Designing a minibinder against a Pseudonocardiaceae zinc-finger protein

The target is a zinc-finger domain-containing protein from the bacterial family Pseudonocardiaceae, and the sequence used here may be just one of its domains.

Target sequence: MKPEDIAETAWTRYRWRKVNTVHDQATECAGEVRHHTYRFYMPDSPRYERCVGLGWCSRCRRWQATMVHVPRAVDLPDPLAGLDPDQRDRLRRSEYALVRHLDRVDRRNAKP

The site is mostly helical. Near the target's N-terminus it includes small and aromatic side chains such as A7, A10, W11 and Y14, followed by R15 and W16 in a loop. A strand supplies R61, and helices near the C-terminus add Q87, R90, Y96, R100, R104 and R108.

The binder has 90 residues and faces the site mainly with its second and third helices.

Starting binder: MKLSEKEKAELLIIALKVTIKFLKYALKKYSKEKFAKILLAAWESMEEVYDELMDSPKLSNKDYRELEKAWLEFEKEIDKLVKEAKRRSR

Modelled complex:
Amino acid sequence: MKPEDIAETAWTRYRWRKVNTVHDQATECAGEVRHHTYRFYMPDSPRYERCVGLGWCSRCRRWQATMVHVPRAVDLPDPLAGLDPDQRDRLRRSEYALVRHLDRVDRRNAKP
Amino acid sequence: MKLSEKEKAELLIIALKVTIKFLKYALKKYSKEKFAKILLAAWESMEEVYDELMDSPKLSNKDYRELEKAWLEFEKEIDKLVKEAKRRSR
Repeated sequence: MKPEDIAETAWTRYRWRKVNTVHDQATECAGEVRHHTYRFYMPDSPRYERCVGLGWCSRCRRWQATMVHVPRAVDLPDPLAGLDPDQRDRLRRSEYALVRHLDRVDRRNAKP
Repeated sequence: MKLSEKEKAELLIIALKVTIKFLKYALKKYSKEKFAKILLAAWESMEEVYDELMDSPKLSNKDYRELEKAWLEFEKEIDKLVKEAKRRSR
């Protein structure tokens, strides 16, 4: 690997970047795109069906958040169910913090 | 001596600030490639500790917010250093 390639790799990987589209195939990055859709509003809200769809790649550290309509009847997993109420509230208020948390959980579950 | 999670968070905030100062020095002293290696190593070390603390159930909401604020400022400072490093011909 050339010295310039090493520096360019470092500049690309040091922090998370919010983007419009993470990536769609291996031509830009071979990493797997992970997804999670969660309910932002409370069940009694008229906006309950307005959900947040997260997408991210651990390898290139790009992530996205979009509005996703999910009908009220559809049950969505709650990845925060086992956390203290304070931690849940903190993560629900920050898409960035939530993406980092979900990425860490995925990486821990993948380790032997 | 064993540190509480709060004490670790306080030390990390200080370490983030000190790390920025050393990276500014390193940017002036080393080649672009060597600076990039130093920057990535520093980032990974700080991030590992940050992630461990943010996953801890033992910090108060105030402590989490203060740590997250410091981390976001660290990210911004690193972005500035990367932009400066990229402008260099060497």

Every structure and outcome below comes from prediction, and no binding has been measured. Each variant is made from the reference, the best design up to that point, and compared with it. Changes always refer to binder residues.

1. Y64T is predicted to be tolerated. In helix 3, the tyrosine hydrogen-bonds to target Q87 and rests against Q87 and R90. The shorter threonine keeps only the contact with R90, which suggests that reaching Q87 from here matters little. The starting design remains the reference.

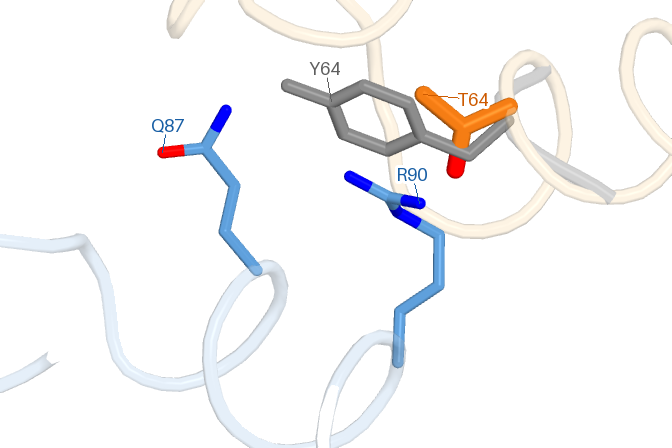
Y64T beside target Q87 and R90, with the old side chain in gray, the new one in orange and target residues in blue. Dashes in these pictures mark polar contacts in a single prediction; some don't hold up in repeat predictions, and the text doesn't count them.

2. With W43Y/D79E, predicted affinity is essentially unchanged. In helix 2, tyrosine does what tryptophan did, hydrogen-bonding to the backbone of target Y14 and lying against Y14 and R15. In helix 3, E79 preserves the aspartate's hydrogen bond to Y14 and salt bridge to R15, though it packs less against R15. Both changes conserve the side chain's chemistry, and neither is kept.

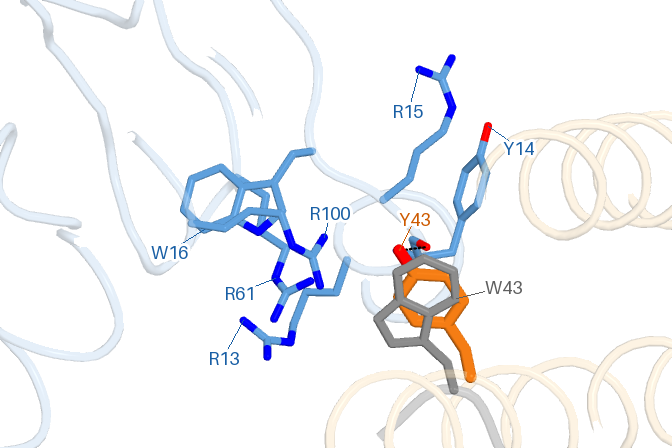
W43Y with target R13, Y14, R15, W16, R61 and R100.

3. E33W/D51V is predicted to be damaging. In helix 2 of the reference, E33 touches target P3, while D51 forms salt bridges with target R100 and R104. The variant cannot be placed reliably on the target, so its contacts are unknown. Removing a negative charge beside these arginines is a plausible cause, but the bulky tryptophan could also contribute.

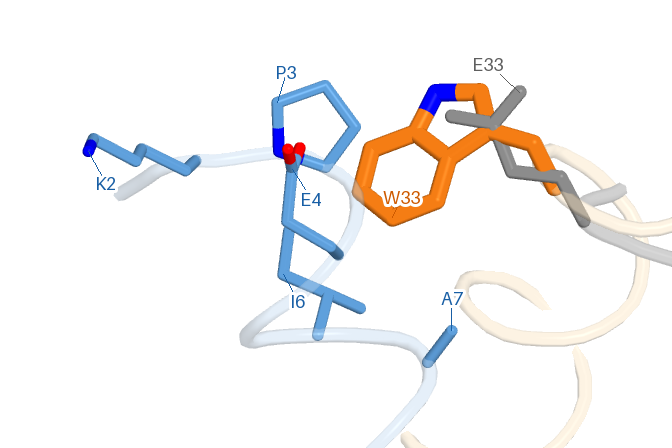
E33W with target K2, P3, E4, I6 and A7.

4. K32S/W43Y improves the modelled interface. In helix 2, K32 lay against target W11, whereas the small serine only grazes P3 and E4. Y43 gives up the tryptophan's backbone hydrogen bond and R15 contact, and now sits against target W11 and Y14. Binder E44 also gains a hydrogen bond to Y14. The helix appears to settle differently around the target's aromatic rings, although neither change is tested alone. This variant becomes the reference.

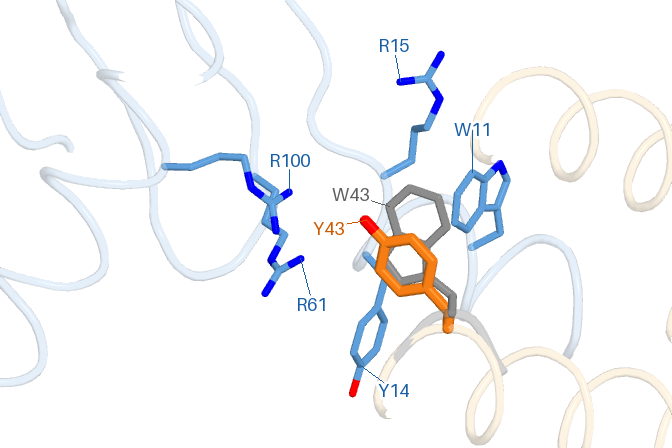
W43Y with target W11, Y14, R15, R61 and R100.

5. Predicted affinity falls sharply with E47L/D79E, and no dependable bound structure emerges. In the reference, E47 of helix 2 forms salt bridges with target R61 and R100, while D79 pairs with R15 and hydrogen-bonds to W11. Leucine cannot offset the charge of an arginine. Since D79E was tolerated in variant 2, E47L is the likelier cause, though the background there was different.

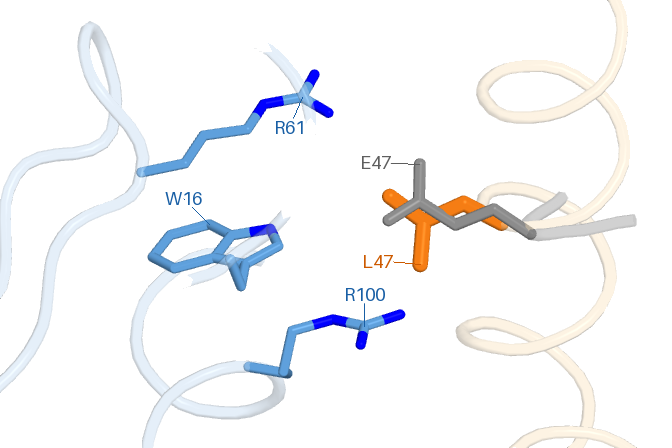
E47L with target W16, R61 and R100.

6. L40I/I78L is predicted to be advantageous. L40 in helix 2 touched only target Y14, but isoleucine reaches A10, W11 and Y14. In helix 3, L78 lies against W11 just as I78 did. Binder L39 also gains contact with W11, and E75 with target Y96. Leucine and isoleucine differ only in where they branch, so the gain probably reflects a closer hydrophobic fit. Both changes enter the reference.

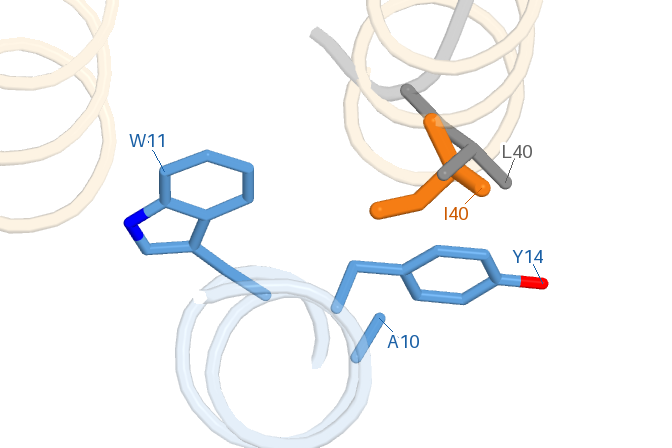
L40I with target A10, W11 and Y14.

7. A9V increases predicted affinity. This position lies in helix 1, and neither alanine nor valine makes a consistent contact with the target. Elsewhere, the backbone of binder loop residues L59 and S60 gains hydrogen bonds to target R90, as does N61. Valine may adjust how the binder's helices sit together, but the contacts do not establish a mechanism. A9V is carried forward.

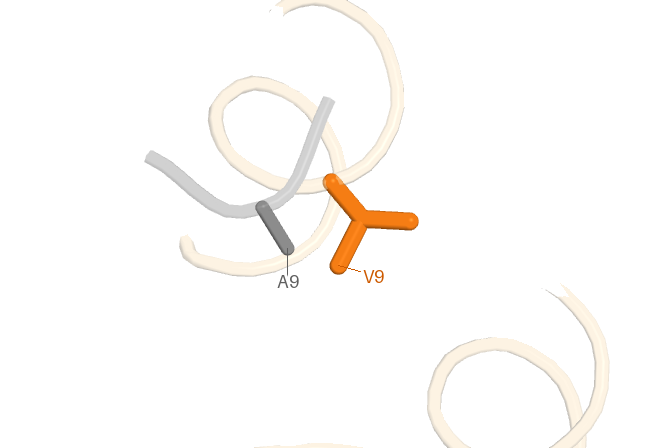
A9V, with no target residue close enough to be drawn.

8. With D55E/E75D, the modelled interface deteriorates severely. At the end of helix 2, E55 keeps the aspartate's salt bridges to target R104 and R108 and adds a hydrogen bond to H101. In helix 3, the shorter D75 still pairs with target R15, but loses the glutamate's hydrogen bond and packing with Y96 and touches W11 instead. Binder L39 and I40 lose contact with W11. Charge is conserved at both positions, so side-chain length seems to matter, at one or both.

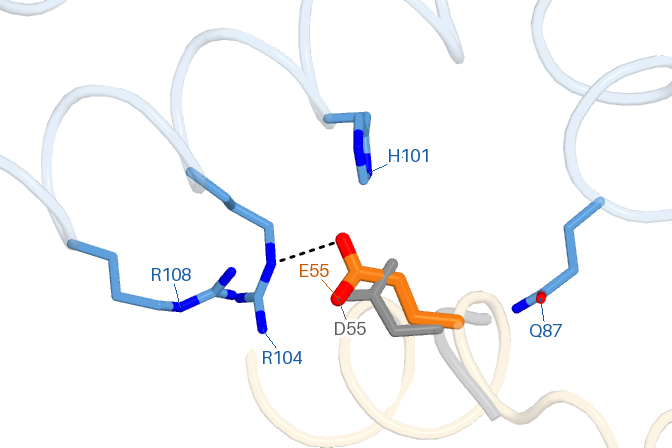
D55E with target Q87, H101, R104 and R108.

9. E44K is predicted to be harmless. The glutamate in helix 2 hydrogen-bonds to target Y14 and lies against it, while lysine keeps only the packing. Even reversing the charge has little effect, so this hydrogen bond looks dispensable. The reference retains E44.

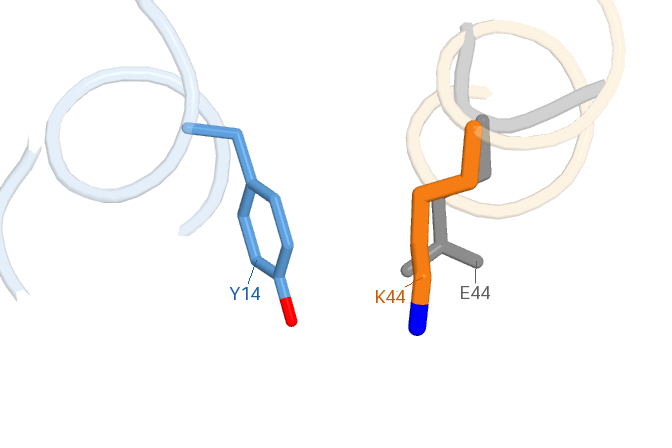
E44K beside target Y14.

10. D55Y lowers predicted affinity. Tyrosine keeps the backbone hydrogen bond to target Q87 and trades the salt bridges with R104 and R108 for hydrogen bonds to A97 and H101 and packing against H101 and R104. Farther along helix 2, binder F35 and A36 lose contact with target A7. Either the lost charge or a nudge from the large ring could be responsible.

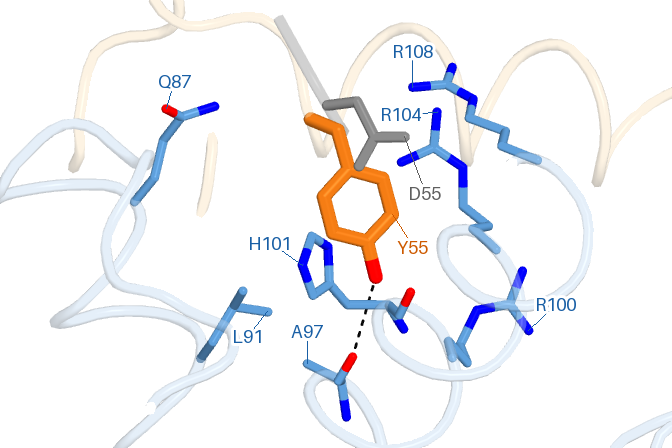
D55Y with target Q87, L91, A97, R100, H101, R104 and R108.

11. I40L, which restores the original leucine, is predicted to be harmful. Leucine still touches target A10 and Y14 but misses W11, and binder Y43 loses W11 as well. This variant isolates one half of variant 6 and shows that the predictions prefer isoleucine here, probably because branching near the backbone suits the surface around W11.

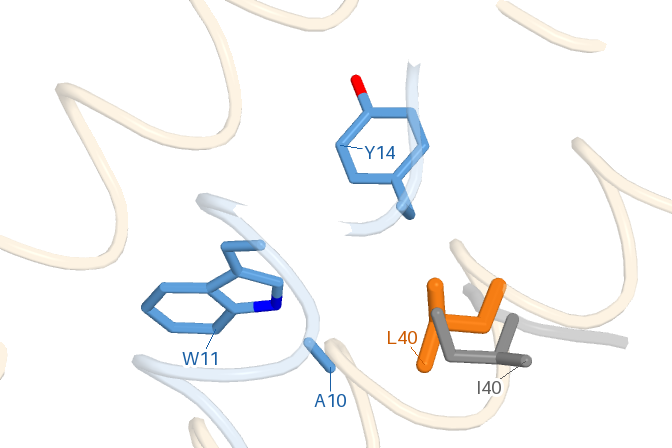
I40L with target A10, W11 and Y14.

12. E47Q/L59Y brings a large decrease in predicted affinity. Glutamine hydrogen-bonds to target W16 and R100 but cannot form the glutamate's salt bridges with R61 and R100. In the loop, Y59 has no lasting target contact, and the hydrogen bonds from binder residues 59 to 61 to R90 disappear. The result agrees with variant 5 in suggesting that position 47 needs its charge, but the loop change could also account for it.

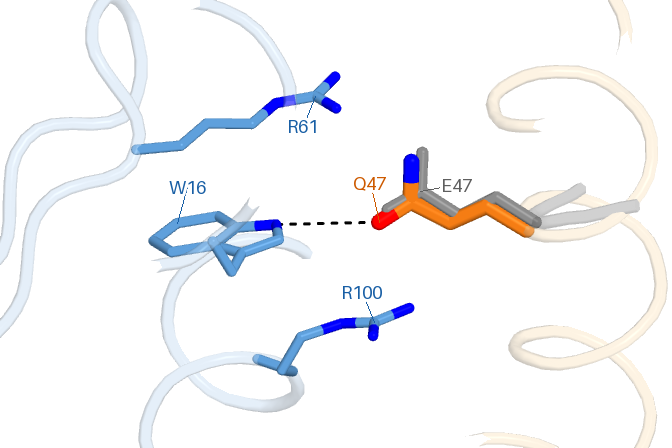
E47Q with target W16, R61 and R100.

13. The modelled interface deteriorates with L59K/N61I. L59 and N61, the latter at the start of helix 3, both hydrogen-bonded to target R90. Now K59 only brushes D86, I61 rests against D89, and binder S60 also lets go of R90. New backbone hydrogen bonds from binder M54 to target Q87 and from K58 to D84 apparently do not compensate. The two changes cannot be separated.

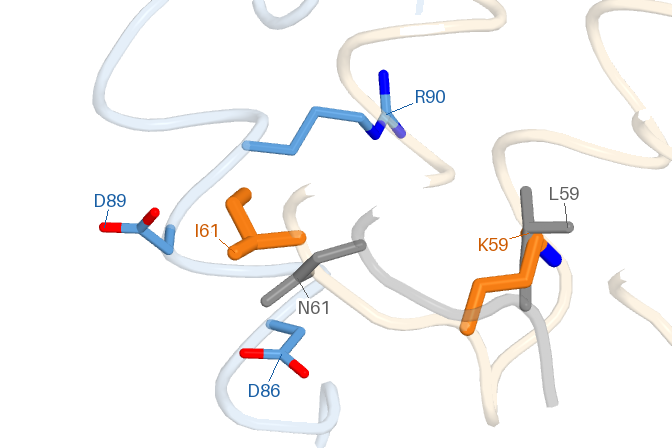
N61I and L59K with target D86, D89 and R90.

14. D55N leaves predicted affinity about where it was. Asparagine loses the salt bridges to target R104 and R108, keeps the backbone hydrogen bond to Q87 and adds one to H101. The charge at position 55 is therefore not essential in these models. Read alongside variants 8 and 10, this suggests that a short polar side chain is what suits the position. The reference keeps D55.

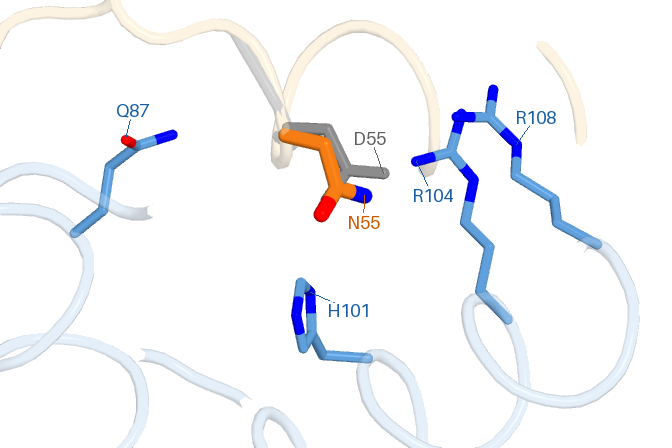
D55N with target Q87, H101, R104 and R108.

15. Y50E/L59Q is predicted to be highly damaging. Y50 in helix 2 only skimmed target R100, whereas glutamate forms a salt bridge with R104. Q59 loses the backbone hydrogen bond to R90. The binder shifts on the target, so that its E47 and D51 both lose R100 and D51 picks up R107. An added salt bridge may be of little use when established ones are lost, though either change could drive the shift.

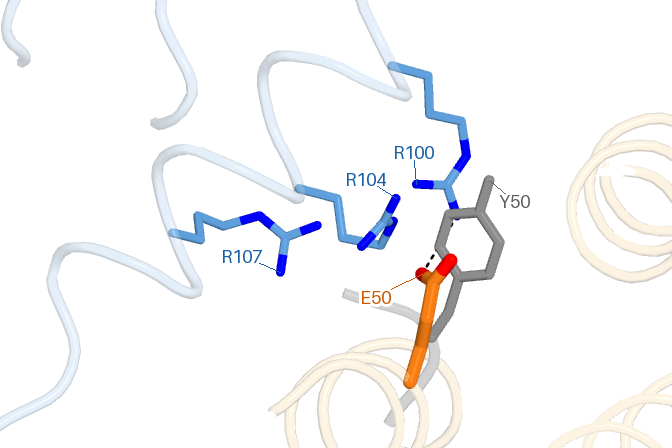
Y50E with target R100, R104 and R107, the old binder laid onto the new pose.

16. Predicted affinity falls steeply with Y43F. Tyrosine lay against target W11 and Y14, while phenylalanine contacts Y14 and R15. Binder F35 loses target A7, A36 loses I6, and E44 loses its hydrogen bond to Y14. Only a hydroxyl has been removed, and it has no evident hydrogen bond to the target in the reference. It may help position the ring, but the contacts do not fully explain so large an effect.

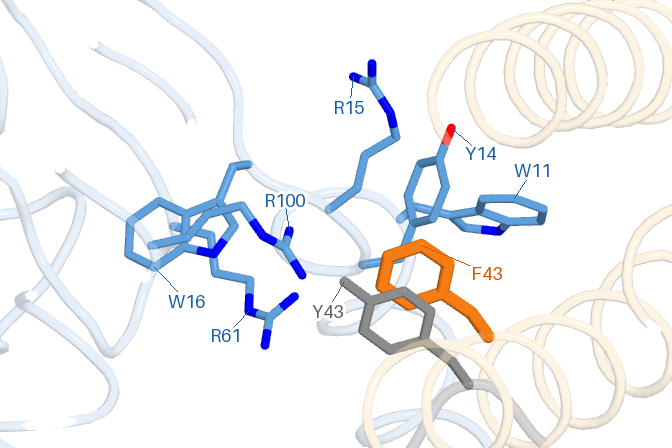
Y43F with target W11, Y14, R15, W16, R61 and R100.

17. L39S is predicted to be harmful. The leucine in helix 2 rests against target W11, which the small, polar serine hardly reaches. Binder I40 also loses W11, and F35 and A36 lose A7 and I6 respectively. A hydrophobic side chain here seems to support the neighbouring contacts as well as its own.

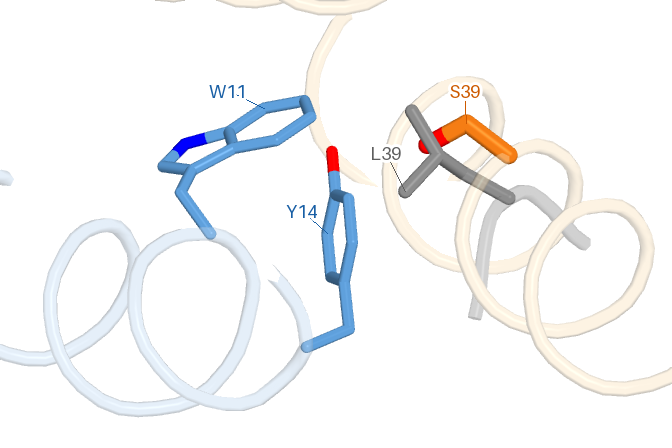
L39S with target W11 and Y14.

The best design overall is variant 7, which carries A9V/K32S/L40I/W43Y/I78L. Its modelled interface is confidently predicted and much improved over the start.

Final binder: MKLSEKEKVELLIIALKVTIKFLKYALKKYSSEKFAKILIAAYESMEEVYDELMDSPKLSNKDYRELEKAWLEFEKELDKLVKEAKRRSR

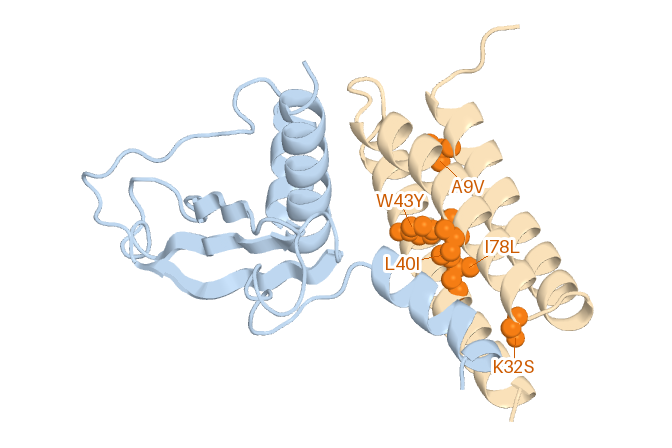
The final complex, with the target in pale blue, the binder in pale orange and the side chains that differ from the start as orange spheres.

The predictions favor a binder that fits closely around target W11 and Y14. That means a hydrophobic side chain such as leucine at binder position 39, isoleucine over leucine at 40, and tyrosine over phenylalanine at 43, with L78 and V82 meeting W11 from helix 3. Away from the interface, valine is preferred to alanine at position 9.

Facing the target's arginines, the predictions favor acidic residues: E47 for R61 and R100, D51 for R100 and R104, and E75 and D79 for R15, with E75 long enough to reach Y96 too. They also favor leaving binder residues 59 to 61 in place against R90. These preferences are less certain, because those positions were only changed alongside others. Position 55 suits a short polar residue, either aspartate or asparagine, while 44 and 64 tolerate the substitutions tried.

The changes to avoid, according to these models, are those that loosen the packing on W11, remove the charge at 47 or 51, put a bulky side chain at 55, or pull the loop away from R90.